# A helical minibinder against the strands and loops of a peptidoglycan ligase

This site on UDP-N-acetylmuramoylalanyl-D-glutamyl-2,6-diaminopimelate ligase from Exiguobacterium mixes nonpolar side chains with serines, exposed backbone and charges of both signs. A binder has to cover the greasy parts while compensating for the water it strips from the polar ones. The starting design is a 79-residue minibinder that meets the site with two helices.

Target sequence: MQERTLRDVLATLDSVLSWSYLDHPEEMTIRGIGTTPEKINKMFLYICKRPINERGVDLVRAAIRNGAVAIVTDRPIDARVPVIYCRDVERAREQLQTLFAMEGNHAKHTER

Starting binder: DVNVKELTPDQLIVYIMIQETQGKVKIFLKLRDKLEIKVAKGDKGAAEELEKAQNSIEKLAVVLFALINKFRKMLRESQ

Structure prediction before any mutation:
Amino acid sequence: MQERTLRDVLATLDSVLSWSYLDHPEEMTIRGIGTTPEKINKMFLYICKRPINERGVDLVRAAIRNGAVAIVTDRPIDARVPVIYCRDVERAREQLQTLFAMEGNHAKHTER
Amino acid sequence: DVNVKELTPDQLIVYIMIQETQGKVKIFLKLRDKLEIKVAKGDKGAAEELEKAQNSIEKLAVVLFALINKFRKMLRESQ
């Protein structure tokens, strides 16, 4: 189980420009990340790579139904979970994939 | 999930501002989508316009999220 907090997510992203509703990001557990609604499980962060059309709202709703508790996107939208606006979603995806893989890659020097 | 009929006049005003701001965001998102295609095809003239669209979306995102946060606070305080 590679849990992080939303605080950890915000700290690893280098281009977060704004977000909706975050009272206590250190208290929100993120158990993983996904880039499609089908890959979202409970307490996941959804990284929304929008299509050219307006179907991105439908994808967000599907991800939330599947358990997303936060969204990273380049489409500012109203949602019932925190929305983190980043201009470069692909860069954000790369940073978050590294964050959630870190304990597997560096377990030896963090075993103390 | 908003029941418009139950909003106070002040809450309704903020709700309407959210809807209007989202409408503006949608317009600039469509423009950005088109400009991204042009830049990907090598249209050098589109890159400056893409940056302008990105800056407009950023400004609207700040406004949208501030309004959403204000609306949620108003709802909590009225209950």

Each step makes one or more swaps in the template, the best binder so far. All structures and outcomes are computational predictions, judged at the interface rather than measured.

## The charged rim and the central patch

Step 1. Introduce D33L, E58H and R72V and what you get is a large decline in predicted binding. In the template, binder Asp33 and Glu58 form salt bridges with target Arg75 and Arg87, and binder Arg72 hydrogen-bonds to the backbone of target Ala79. Losing these polar links is a plausible cause, but the variant cannot be placed reliably and no single swap can be blamed.

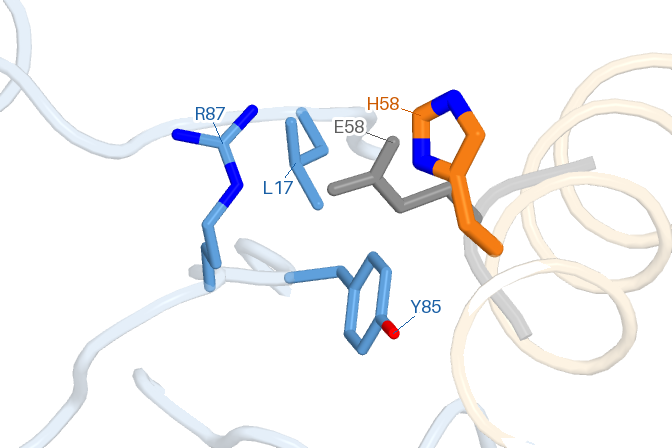
E58H is shown with the old side chain in gray, the new one in orange, and target Leu17, Tyr85 and Arg87 in blue. The close-ups each come from a single predicted structure, whose polar contacts are dashed; the text follows the consensus of the predictions, so the two can differ.

Step 2. With E58Q introduced, predicted affinity holds about steady. Glutamine still lies against target Leu17, loses contact with Tyr85, and replaces the salt bridge to Arg87 with a hydrogen bond. A neutral polar partner seems enough for that arginine. The template keeps Glu58.

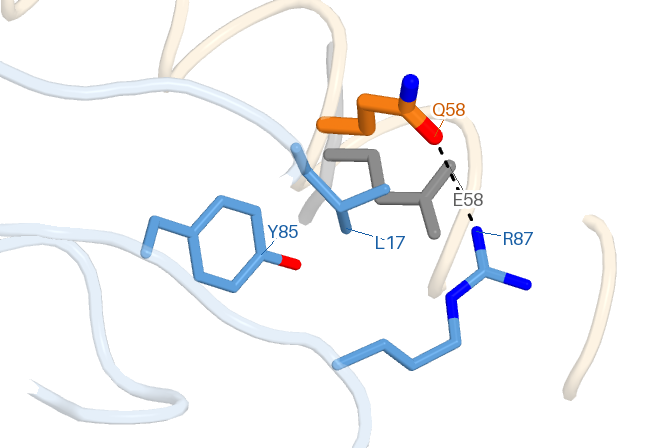
E58Q is shown beside target Leu17, Tyr85 and Arg87.

Step 3. As for F65S, modelled binding suffers badly. Binder Phe65, on the second helix, covers a central patch made of target Ser18, Trp19, Ser20, Val83 and Tyr85 in the strands and Pro76 in a loop. Serine is probably too small to fill that space, and no dependable complex emerges.

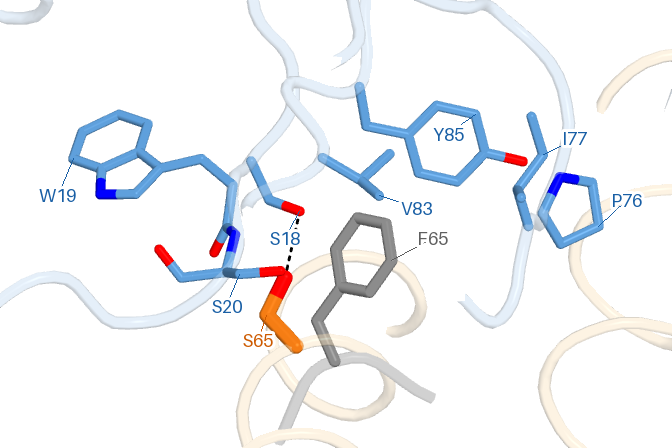
F65S is shown among target Ser18, Trp19, Ser20, Pro76 and Tyr85.

Step 4. The computed verdict on N55Y, E58I and R72F is strongly detrimental. Binder Asn55 and Glu58 both make polar contacts with target Arg87, while binder Arg72 bonds to the backbone of target Ala79. Isoleucine and phenylalanine side chains cannot form such bonds, which may explain the loss, though the variant's position is too uncertain to tell.

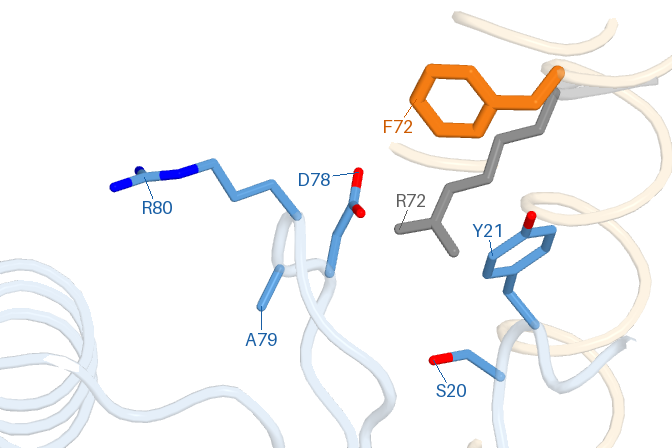
R72F is overlaid on the earlier design's pose, near target Tyr21, Asp78 and Ala79.

Step 5. Introduce R32L, E51A and E58H and predicted binding declines. Binder Leu32 still touches target Arg50 but gives up arginine's bonds to target Asp74. Positions 51 and 58 of the binder both lose salt bridges to target Arg87, although His58 rests against it and hydrogen-bonds to target Tyr85. Binder Leu64 also leaves target Ile77. The combined losses probably outweigh the new bond.

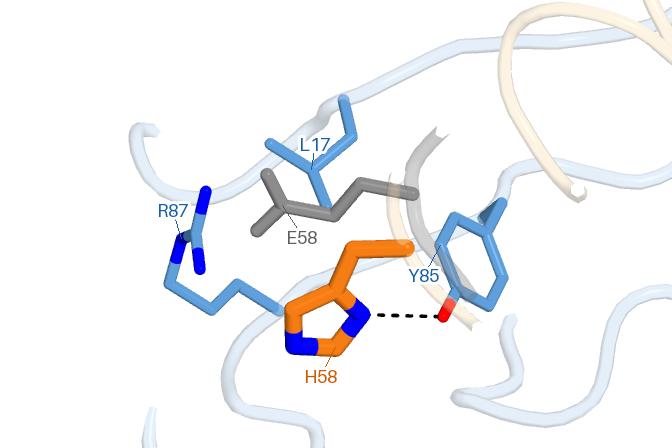
E58H is shown with target Leu17, Tyr85 and Arg87.

Step 6. With V25A, D33S and F65L introduced, predicted affinity falls steeply. The swaps shorten the side chain resting on target Pro76, remove a salt bridge to target Arg75, and take the ring off the central patch. No trustworthy arrangement is found, and their effects cannot be separated. The starting design remains the template.

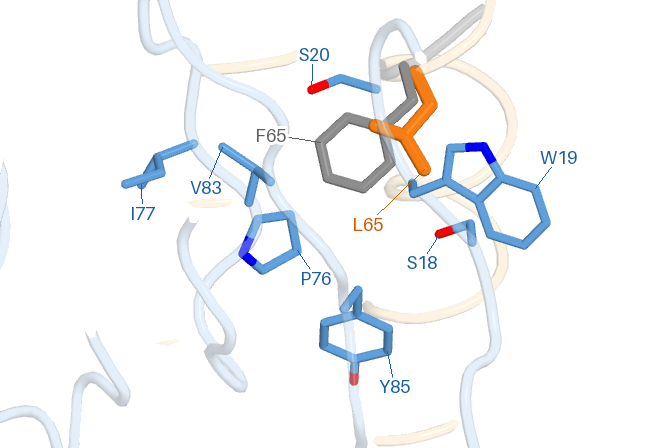
F65L is overlaid on the earlier design's pose, among target Ser18, Trp19, Pro76 and Tyr85.

## The target loop around Pro76

Step 7. In the case of R32Y, V62I and L64F, modelled binding improves. Binder Arg32 pairs with target Asp74 but sits near the like charges of target Arg50 and Arg75; tyrosine drops both the pairing and the repulsion, and only grazes Arg50. Binder Ile62 brushes target Leu17 as well as Ser18. Binder Phe64 keeps leucine's contacts with target Pro76 and Ile77 and extends to Asp78.

Less repulsion and wider coverage of the loop could each help, even though binder Ile57 leaves target Pro76 and binder Glu58 leaves target Tyr85. No swap is isolated, and all three enter the template.

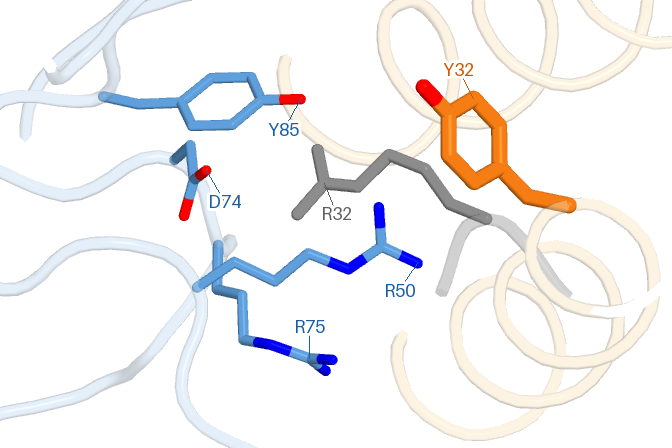
R32Y is shown with target Arg50, Asp74, Arg75 and Tyr85.

Step 8. The computed verdict on F64R is severely detrimental. The binder's phenylalanine lies along target Pro76, Ile77 and Asp78, whereas the arginine variant finds no convincing fit. Despite the nearby aspartate, this stretch appears to suit a nonpolar partner such as leucine or phenylalanine.

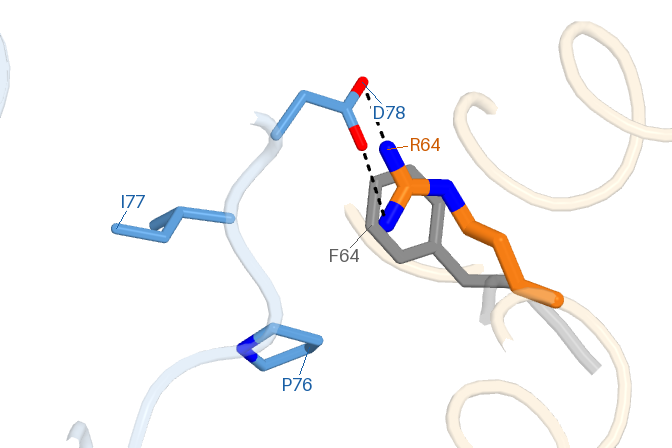
F64R is shown against target Pro76, Ile77 and Asp78.

## The target strand around Ser18

Step 9. Introduce V4I, K26E and F65H and the result is a decline in predicted binding. Binder positions 4 and 26 make no lasting target contact before or after. Binder His65 gains hydrogen bonds to target Ser18 and the Ile77 backbone but loses phenylalanine's contact with Val83. Binder Ile57 returns to target Pro76 and binder Arg76 pairs with target Asp23, yet the set is not kept.

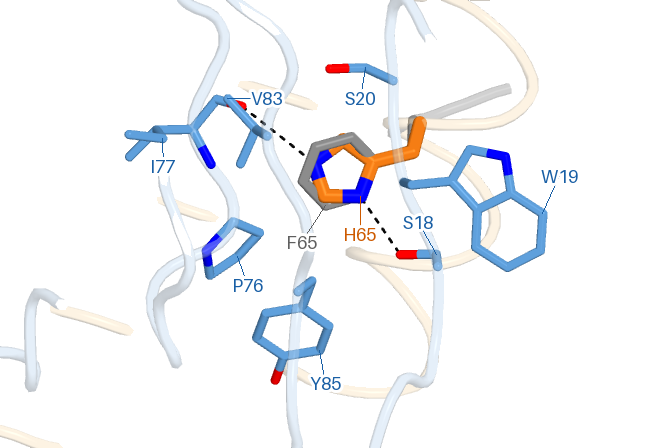
F65H is shown with target Ser18, Ile77, Val83 and their neighbours.

Step 10. With F65H introduced alone, predicted affinity again falls. Histidine makes the same hydrogen bonds but no longer covers target Ser20 or Val83, and binder Asn69 stops resting against target Tyr21. In this template, the new bonds apparently do not repay the lost packing and the cost of burying a polar ring.

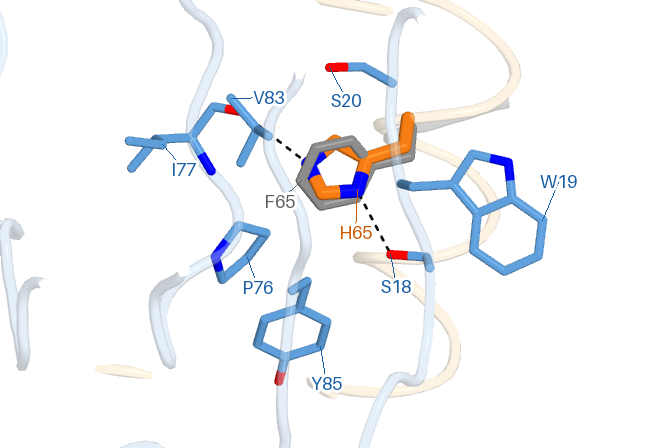
F65H is shown with target Ser18, Ser20, Ile77 and Val83.

Step 11. As for A66P, modelled binding is essentially unaffected. Binder Ala66 has no regular target contact, while proline skims target Ser18, and binder Ile57 regains target Pro76. Proline usually strains a helix, and the contacts do not explain its tolerance here. Alanine stays.

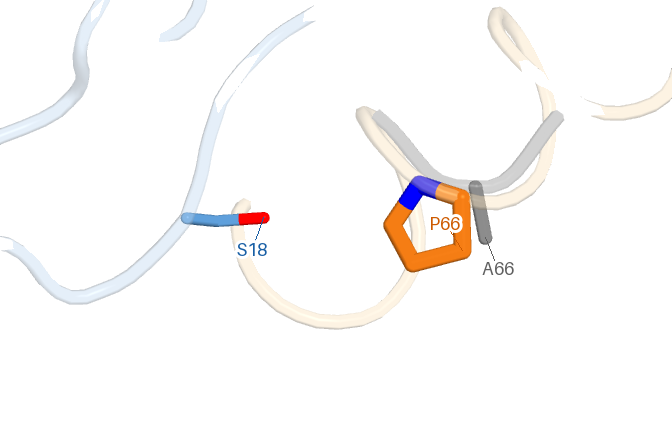
A66P is shown beside target Ser18.

## The target loops around Tyr21 and Asp78

Step 12. The computed verdict on I68R is inconsequential. Binder Ile68 simply leans on target Asp78; arginine adds a salt bridge there and hydrogen bonds to target Ser20, Tyr21 and the backbone of Ile77 and Ala79. However, binder Arg72 gives up its own bonds to Asp78 and Ala79, moving to target Tyr21 and joining binder Arg76 at target Asp23. One arginine seems largely to take over another's job, and the template is unchanged.

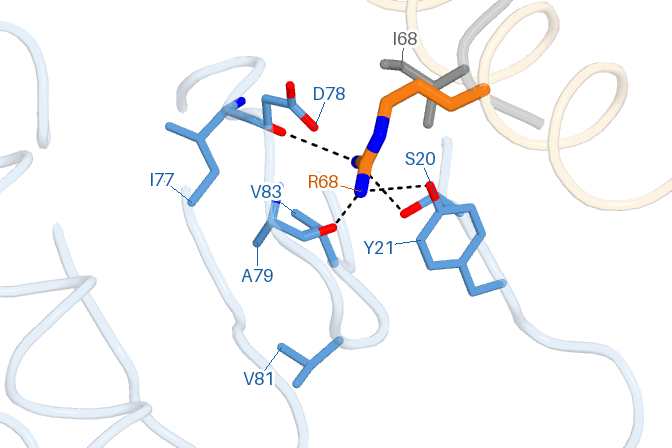
I68R is shown with target Ser20, Tyr21, Ile77, Asp78 and Ala79.

Step 13. Introduce Q22R, V25F and R72A and you get weaker predicted binding. Binder Arg22 newly reaches target Pro76 and Asp78, and binder Phe25 spreads from Pro76 onto target Arg75 and Tyr85. Binder Ala72 touches target Tyr21 but loses the bonds to Asp78 and Ala79, while binder Ala61 and Phe65 come off Pro76. Either crowding at the proline or the missing arginine could be responsible.

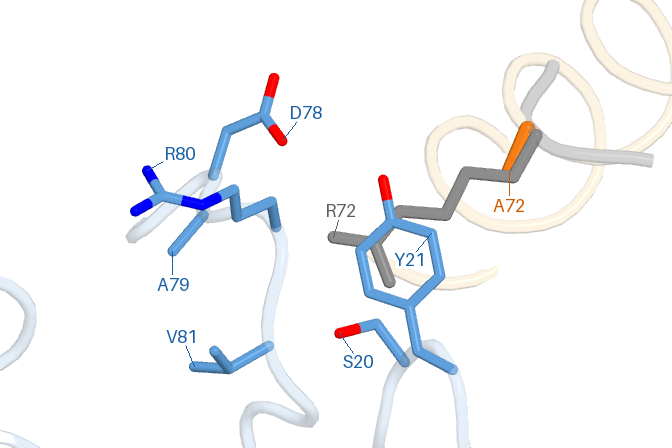
R72A is shown with target Tyr21, Asp78 and Ala79.

## The target surface from Arg87 to Pro76

Step 14. With E58L introduced, predicted affinity falls sharply. Leucine preserves the contact with target Leu17 but loses the salt bridge to target Arg87. Since glutamine is tolerated in step 2, albeit in an earlier template, the likely need is a polar partner for Arg87, charged or not.

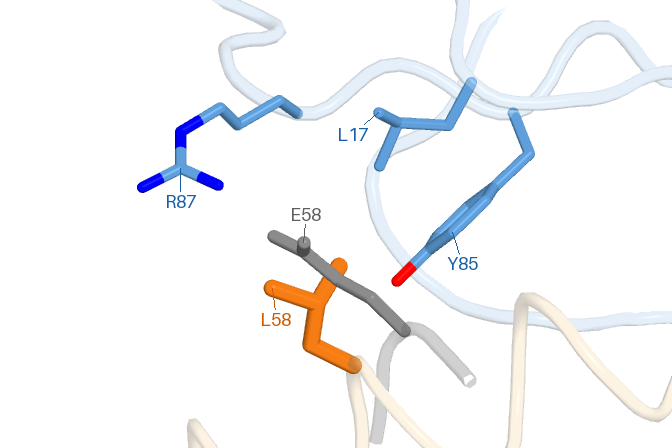
E58L is shown with target Leu17, Tyr85 and Arg87.

Step 15. In the case of A61G, modelled binding improves. Binder Ala61 presses against target Pro76 and Tyr85, which glycine only just reaches. Removing the methyl group may let the helix settle more comfortably, but the contacts alone do not explain the gain. Gly61 joins the template.

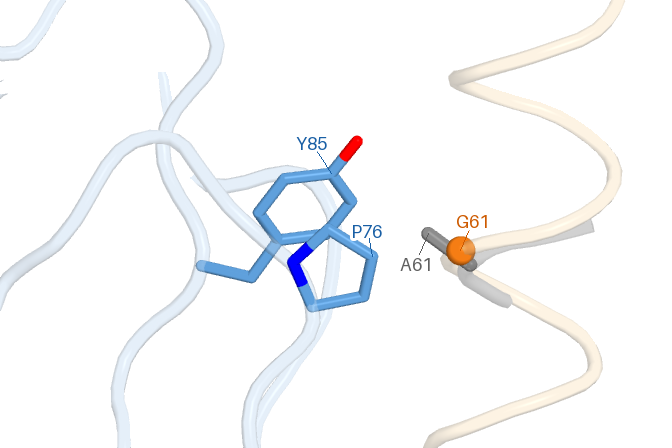
A61G is shown beside target Pro76 and Tyr85.

Step 16. The computed verdict on V4I, V25I and F65H is beneficial. Binder Ile4 makes no lasting target contact, Ile25 keeps valine's place on target Pro76, and binder Ile57 returns to that proline. Binder His65 hydrogen-bonds to target Ser18 and the Ile77 backbone while giving up Pro76 and Val83. Binder Glu58 loses some packing against target Arg87 but retains the salt bridge.

All three swaps are carried forward. Because F65H alone is unfavourable in step 10, either Gly61 or Ile25 may change how histidine fits, or the accompanying swaps may outweigh its cost.

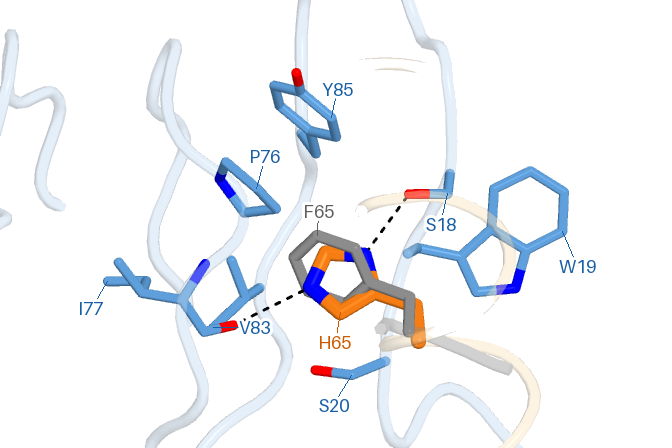
F65H is shown among target Ser18, Trp19, Ser20, Ile77 and Tyr85.

## The whole interface

The best design comes from step 16 and carries V4I, V25I, R32Y, A61G, V62I, L64F and F65H. It is predicted to bind far better than the start, with a confidently modelled interface.

Final binder: DVNIKELTPDQLIVYIMIQETQGKIKIFLKLYDKLEIKVAKGDKGAAEELEKAQNSIEKLGIVFHALINKFRKMLRESQ

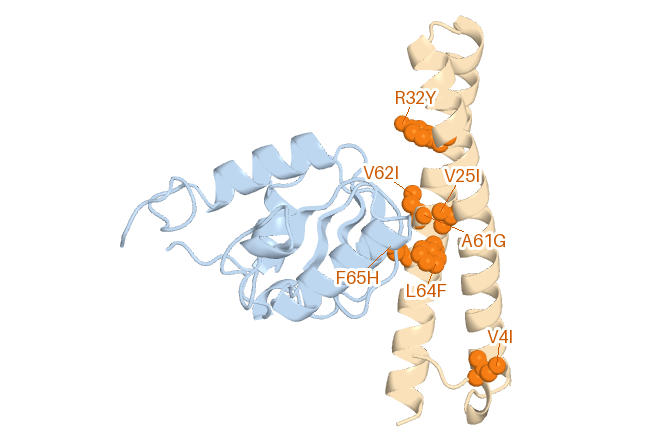
The final complex is shown with the target in pale blue, the binder in pale orange, and side chains that differ from the start as orange spheres.

The predictions favor an interface carried mainly by the binder's second helix. Position 58 needs a polar partner for target Arg87, such as glutamate or glutamine. Position 64 suits a large nonpolar side chain along target Pro76 to Asp78. Position 65 needs a ring over the central patch: phenylalanine, or histidine in the final combination. Glycine is preferred to alanine at 61.

Around this core, the favored models keep binder Arg72 at target Asp78 and Ala79, binder Glu36 at target Arg50, and valine or isoleucine at binder position 25, though none is tested alone. They argue against leucine at 58, arginine at 64, serine at 65, and stripping several polar links at once. They also offer little reward for new contacts that displace those a neighbour already makes.